# Side-chain replacements in a nanobody against a DNA ligase family protein

The starting design is a 116-residue nanobody that settles into no reliable position on its target, an ATP-dependent DNA ligase family profile domain-containing protein from Alphaproteobacteria. All structures and binding effects described here are computed, not measured.

Target, possibly one domain of the full protein: MRGRKKPHGTENFILFDVVYQDGTRSSRRRIPSTHVGGLDGDKAVAALIEEQDRKIAEMSGVRRSPVKTFVRSSGQ

Starting nanobody: QLQLVESGGGLVQAGGSLRLSCTASGSFSNMGWFRQGPGKEREFVAVILEPDQDEYYVDSVKGRFTISRDNAKNTLYLQMNSLKSEDTAVYYCAARSPSRGPVRYWGKGTRVTVSS

The two are predicted to dock like this:
């Protein structure tokens, strides 16, 4: 079990729709399935969404408001 | 000197495709594409993020545009399919350097015109 293997091809993701505190939305955010449903559950997903948002803001120069809530996107 | 040079813009009919390139003269971390339409503010289009190469797109281009990066050629790409007249803009490459603080670098832009 010490060997580390990276998946090849399409990785498994779960899609989330995000609502921000300022009322704006971001749809179909891709979160690796390995971070969903564990003991850290929603906290782990929220942290990944916010980390993605920080990196995007560093590129765009425009900051997102904090996440208010998120749900799995329909059709999964 | 760190530079970003875009190419691949042009005139294309609606429904058509173009591929933009951005050649970097040095090493950058996160890279992305922005655009500025006539009379509009510059807007975010897509970014590819280090270290996992995660891609994020503005909603209006999802499913039509694909960002990609060839690190061996120091080149960022934007494949634009199913182009619409509202995609008409000057497209800018942008990047962050991991070693030079918060400074964001920009190319001079390449013009894309989508005719109906």
């Amino acid at each position: 079990m010490r060997g580390r293997k990276k998946p090849h091809g399409t990785e498994n993701f779960i899609l989330f729709d995000v609502v921000y505190q300022d009322g704006t939305r971001s749809s179909r955010r891709r979160i690796p399935s390995t971070h969903v449903g564990g003991l850290d559950g929603d906290k782990a997903v929220a942290a990944l969404i916010e980390e993605q948002d920080r990196k995007i803001a560093e590129m765009s120069g425009v900051r997102r408001s904090p996440v208010k809530t998120f749900v799995r996107s329909s059709g999964q | 000197q760190l530079q970003l040079v875009e190419s691949g813009g042009g005139l294309v009919q609606a429904g058509g495709s173009l591929r933009l390139s951005c050649t970097a003269s040095g090493s950058f971390s996160n890279m992305g594409w922005f655009r500025q339409g006539p009379g509009k503010e510059r807007e975010f289009v897509a970014v590819i993020l280090e270290p996992d190469q995660d891609e994020y797109y503005v909603d209006s281009v999802k499913g039509r545009f694909t960002i990609s990066r060839d690190n061996a050629k120091n080149t960022l790409y934007l494949q634009m399919n199913s182009l619409k007249s509202e995609d008409t803009a000057v497209y800018y490459c942008a990047a962050r350097s991991p070693s030079r603080g918060p400074v964001r670098y920009w190319g001079k832009g390449t013009r894309v015109t989508v005719s109906s």

Numbering runs sequentially along each chain, not by an antibody scheme. Every replacement is in the binder, and each mutant is built from and compared with the working design, the best so far.

## N30A and D54N

Together, N30A and D54N are predicted to boost binding greatly. Binder N54 lies against target strand residues R29 and R30 and hydrogen-bonds to the latter's backbone, while binder A30 only grazes target M59. Asparagine can donate a hydrogen bond where aspartate cannot, which may suit this strand, but neither replacement is tested alone. This mutant becomes the working design.

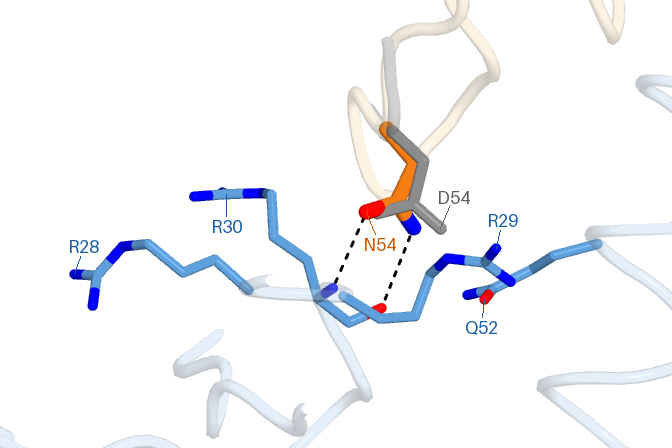
D54N beside target R28, R29, R30 and Q52, with the old binder laid onto the new pose (old side chain gray, new orange, target residues blue). Dashes in these pictures mark polar contacts in a single prediction; a bond that most other predictions lack is treated as absent in the text.

## Y56Q

Y56Q is predicted to diminish binding. The tyrosine spans target I56, S60 and V62, whereas glutamine reaches only I56. Target M59 also loses binder F44, though it gains binder A30. A broad ring probably covers this largely nonpolar patch better than an amide, and tyrosine stays.

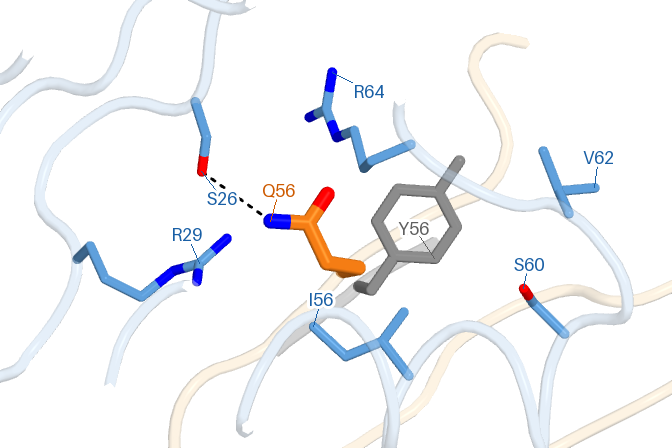
Y56Q with target S26, R29, I56, S60, V62 and R64.

## Y56T

With Y56T, predicted binding again diminishes. Threonine keeps target I56 but misses S60 and V62, and binder F44 again leaves target M59. The side chain appears too short for the patch, so the working design is unchanged.

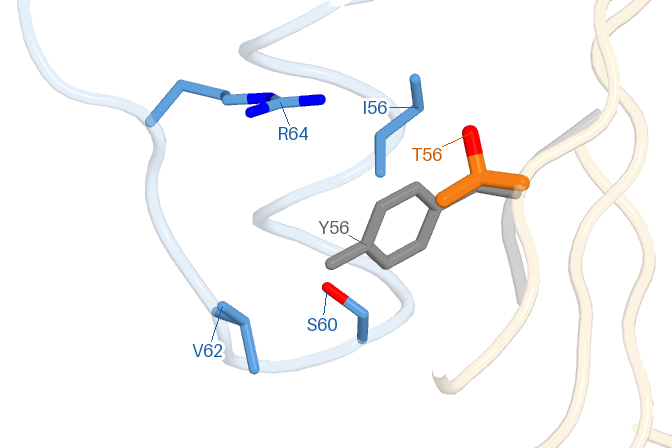
Y56T with target I56, S60, V62 and R64.

## R96K

The replacement R96K is predicted to boost binding and is carried forward. Lysine preserves arginine's packing and salt bridge with target E58 while giving up contact with target M59. These contacts do not explain the gain.

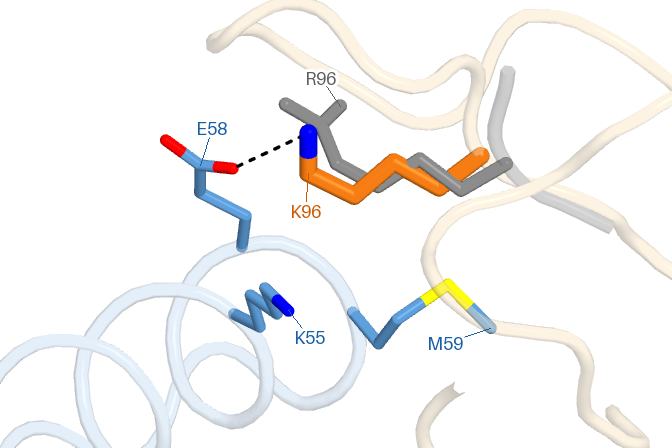
R96K near target K55, E58 and M59.

## D52E and Y56V

Combining D52E with Y56V diminishes predicted binding, and neither is kept. The longer glutamate retains the aspartate's contacts and adds packing against target R30 and P32. Valine holds target I56 but loses S60 and V62. The resemblance to the earlier tyrosine replacements suggests, without proving, that Y56V is responsible.

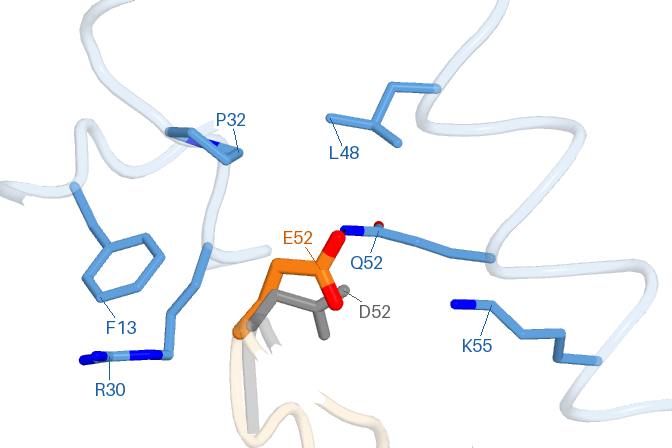
D52E among target F13, R30, P32 and Q52.

## E50W, K96M and G101P

E50W, K96M and G101P together leave predicted binding about level. Binder positions 50 and 101 lose backbone hydrogen bonds to target K55 and E58, respectively. Methionine gives up the salt bridge but lies along target K55, E58 and M59, so wider packing may offset the polar losses. None is adopted.

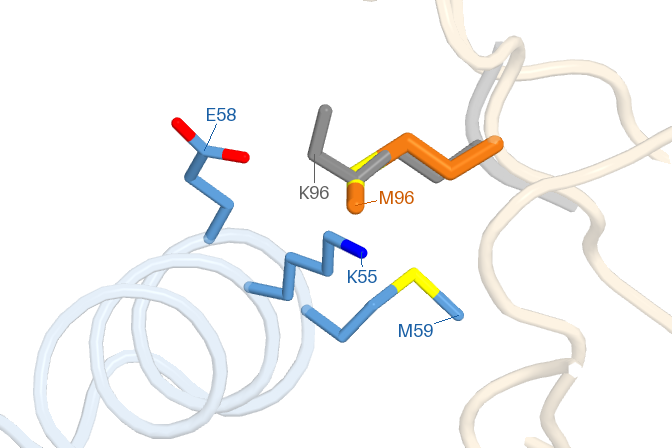
K96M beside target K55, E58 and M59.

## R100L and G101N

The pair R100L and G101N is predicted to diminish binding and is dropped. Binder R100 rests against target R54 despite their like charges, and the backbone of binder G101 hydrogen-bonds to target E58. Neither new residue makes a lasting contact, so any relief of repulsion apparently fails to repay the losses.

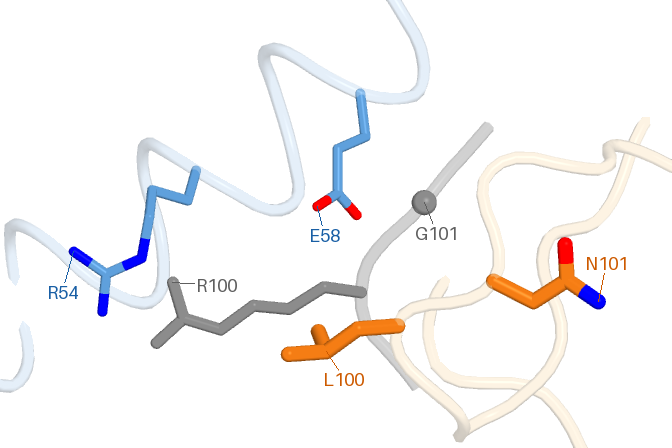
R100L and G101N with target R54 and E58.

## L49T

L49T makes little difference to predicted binding. Leucine touches target helix residues Q52, K55 and I56; threonine keeps the last two, while binder D52 loses its hydrogen bond to target Q52. Threonine's methyl group may preserve enough nonpolar packing. The working design retains leucine.

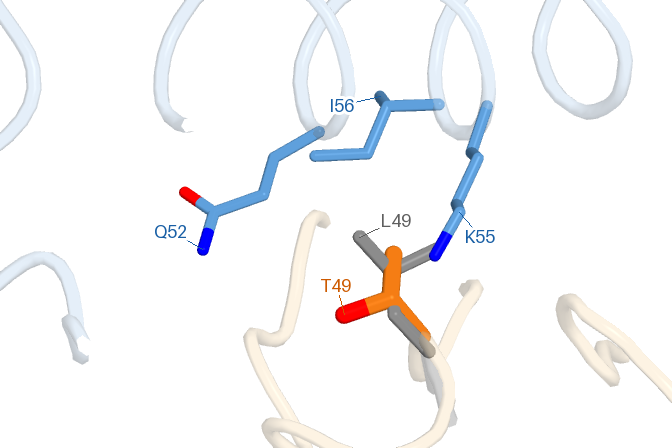
L49T against target Q52, K55 and I56.

## Q53R

Predicted binding holds steady with Q53R. Glutamine and arginine both merely brush target R30, so the added charge seems to find neither a partner nor a serious conflict. Glutamine remains.

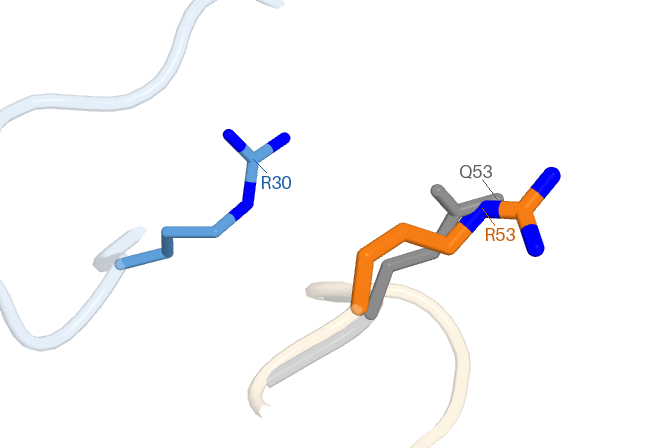
Q53R next to target R30.

## S29I

S29I is predicted to leave binding much as it is. Serine and isoleucine both rest on target K55, and the extra hydrocarbon reaches no further target residue. The replacement is set aside.

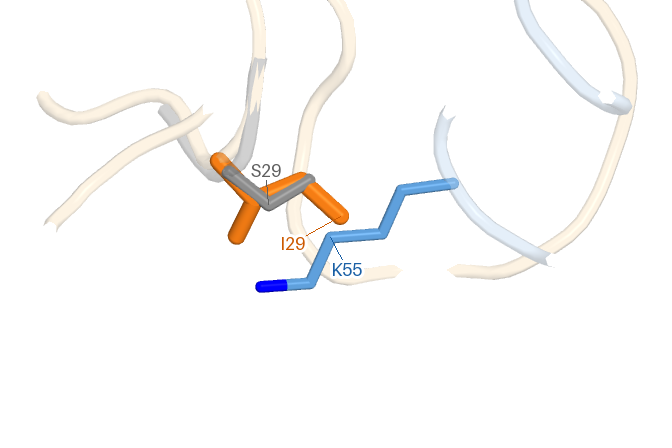
S29I next to target K55.

## M31W and R100H

The mutant carrying M31W and R100H shows essentially unchanged predicted binding and is not adopted. Tryptophan, like methionine, only skims target M59. Histidine stays against target R54 and exchanges a like-charge approach for a hydrogen bond, an attractive swap that brings no evident gain in this pairing.

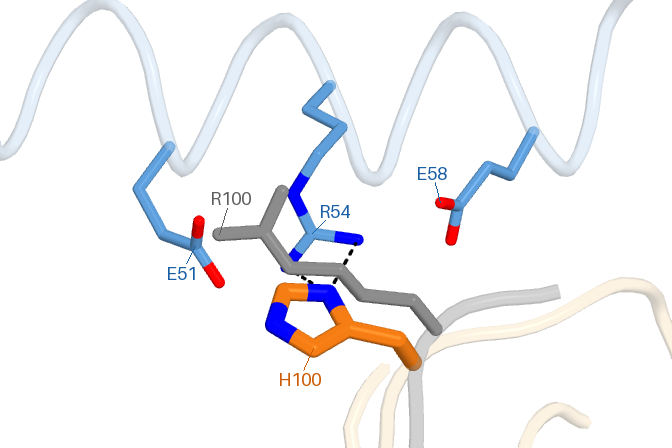
R100H with target E51, R54 and E58.

## L49Q

L49Q is predicted to diminish binding sharply. Glutamine keeps target K55 but loses Q52 and I56, and the backbone hydrogen bond from binder E50 to target K55 disappears. The tolerated threonine preserves both that bond and the I56 contact, suggesting that a long polar amide seats poorly on this helix. Leucine stays.

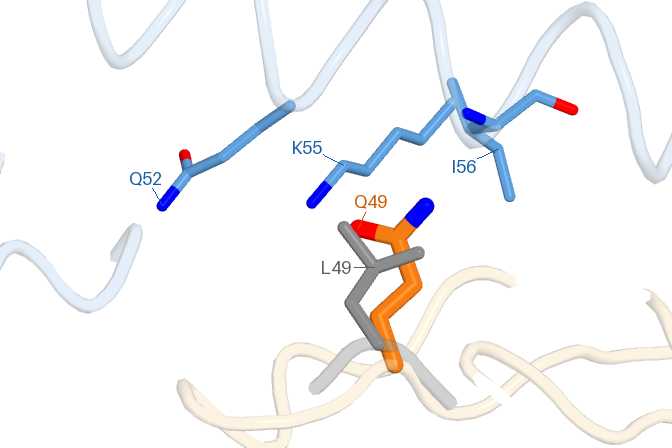
L49Q against target Q52, K55 and I56.

## P98L, S99L and V103T

Making P98L, S99L and V103T together diminishes predicted binding, and all are discarded. Binder positions 98 and 99 have no stable target contact before or after. Valine at 103 touches target M59, whereas the similarly sized but polar threonine does not. That loss is a plausible cause, though the leucines could also alter the loop's shape.

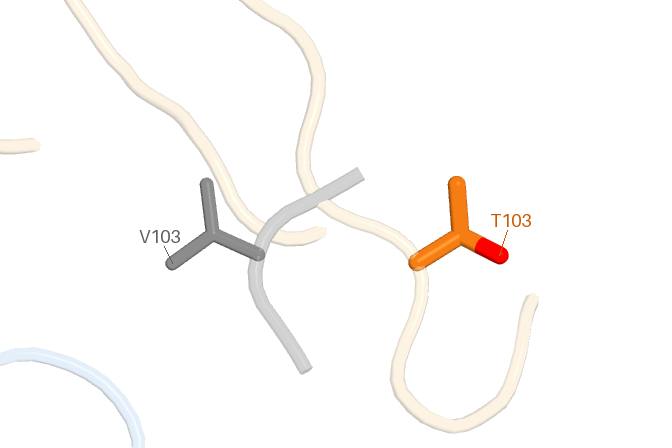
V103T with the old binder laid onto the new pose and no target residue near enough to draw.

## Q53W

Q53W has no appreciable effect on predicted binding. A glancing contact with target R30 gives way to packing against target F13. Aromatic rings often pair well, but this contact seems to add little, and glutamine is retained.

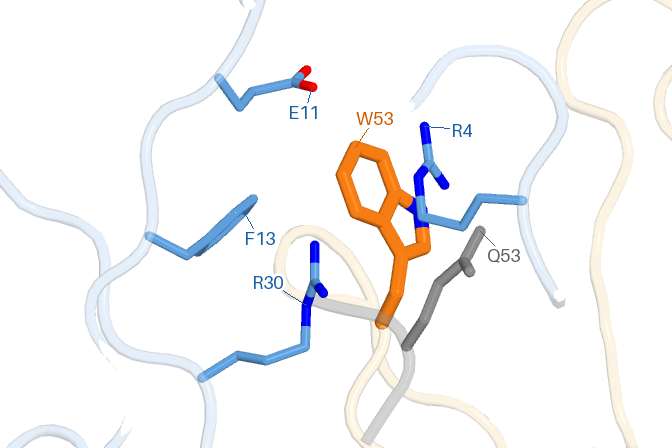
Q53W with target R4, E11, F13 and R30.

## N54F, K96P and V103T

The combination of N54F, K96P and V103T is predicted to diminish binding greatly. Phenylalanine touches target R29 and I56 but cannot supply asparagine's hydrogen bond to the target R30 backbone. Proline removes the salt bridge to target E58, and threonine again loses target M59. A new hydrogen bond from binder R104 to the M59 backbone evidently does not compensate. No single replacement can be blamed, and none is kept.

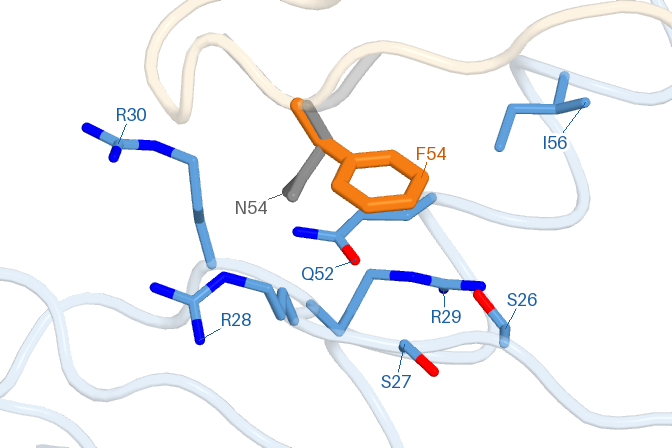
N54F beside target S26 through R30, Q52 and I56.

## A30D, E50S and P98R

A30D, E50S and P98R are jointly predicted to boost binding, and all enter the working design. Binder position 30 trades packing on target M59 for a salt bridge with target K55. Serine at 50 preserves the backbone hydrogen bond to that lysine, while arginine at 98 finds no regular partner.

Elsewhere, binder R100 gains packing against target K55 and E58 and a salt bridge with E58, as binder K96 stops packing on that glutamate. Better charge pairing along the helix may explain the gain, which belongs to the three replacements as a group.

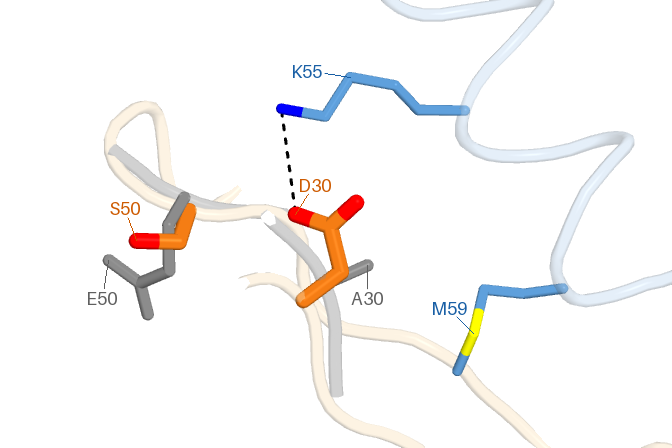
E50S and A30D with target K55 and M59.

## D30I, D52I and R100T

With D30I, D52I and R100T, predicted binding diminishes. Salt bridges from binder D30 to target K55 and from binder R100 to target E51 and E58 vanish, as do the hydrogen bonds of binder positions 50, 52 and 101. Both isoleucines find packing, and binder V47, Q53 and N54 gain contacts, but these apparently cannot replace the polar network. The mutant is dropped.

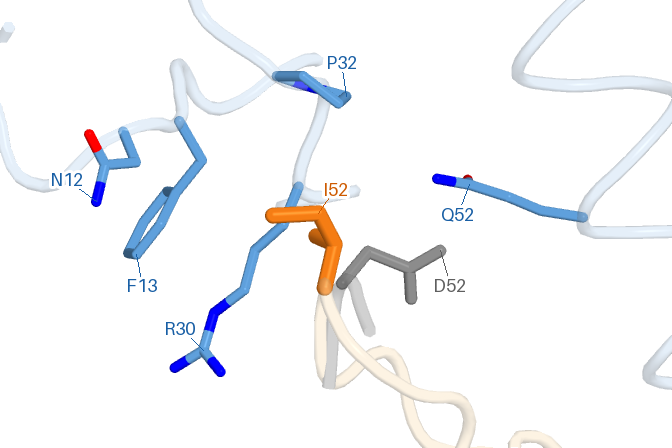
D52I among target N12, F13, R30, P32 and Q52.

## G101P

On its own, G101P leaves predicted binding about the same. Proline, which has no backbone NH, loses the hydrogen bond to target E58. Binder D52 also loses its bond to target Q52, and binder R100 its bridge to target E51. Compensation may come from a new hydrogen bond between binder R104 and the E58 backbone, and from less repulsion between R100 and target R54. Glycine stays.

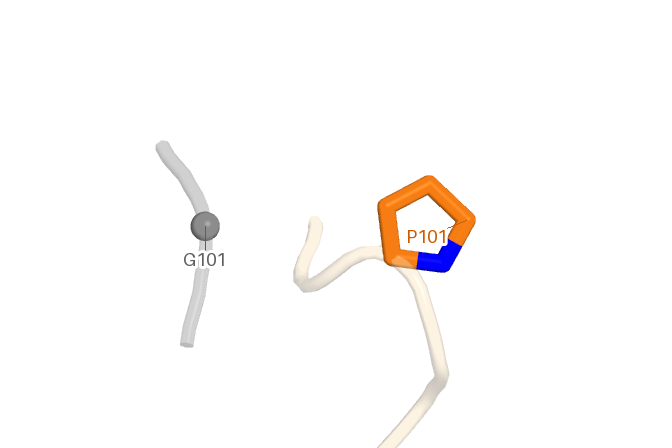
G101P with the old binder laid onto the new pose and no target residue within drawing range.

## The final design and what the target wants

The best design overall comes from the A30D, E50S and P98R mutant. Relative to the start it carries N30D, E50S, D54N, R96K and P98R, and it is predicted to bind far better, with a confidently modelled interface.

Final nanobody: QLQLVESGGGLVQAGGSLRLSCTASGSFSDMGWFRQGPGKEREFVAVILSPDQNEYYVDSVKGRFTISRDNAKNTLYLQMNSLKSEDTAVYYCAAKSRSRGPVRYWGKGTRVTVSS

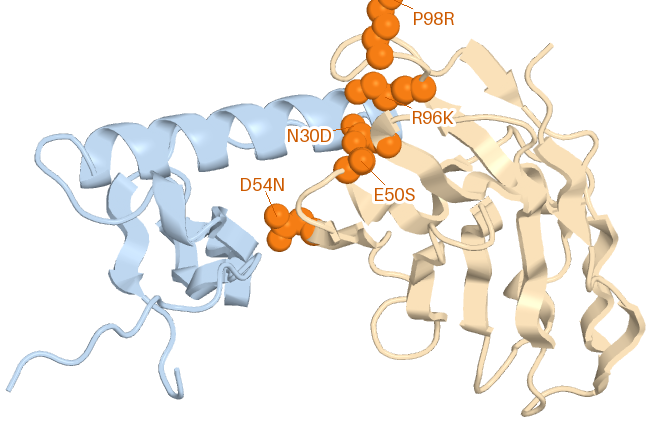
The final complex, with the target pale blue, the binder pale orange and side chains that differ from the start as orange spheres.

The predictions favor nonpolar cover for the target helix. Binder F34, F44, V47 and V103 gather around target M59, while binder L49 and Y56 cover target I56. Position 49 accepts leucine or threonine, and position 56 does best with the large tyrosine ring among the residues tried.

Around this patch, they favor complementary charge: an acid at binder position 30 for target K55, lysine at 96 for target E58, and arginine at 100 for target E51 and E58. Methionine at 96 and histidine at 100 are tolerated within combined replacements. At the target strand, small polar residues are favored, with binder D52 bonding through its backbone to target R30 and binder N54 bonding to that arginine's backbone.

The predictions argue against glutamine at binder position 49, smaller side chains at 56, and combinations that strip away the polar network or the V103 contact. Extra bulk at binder positions 29, 31 or 53 offers no evident gain in predicted binding.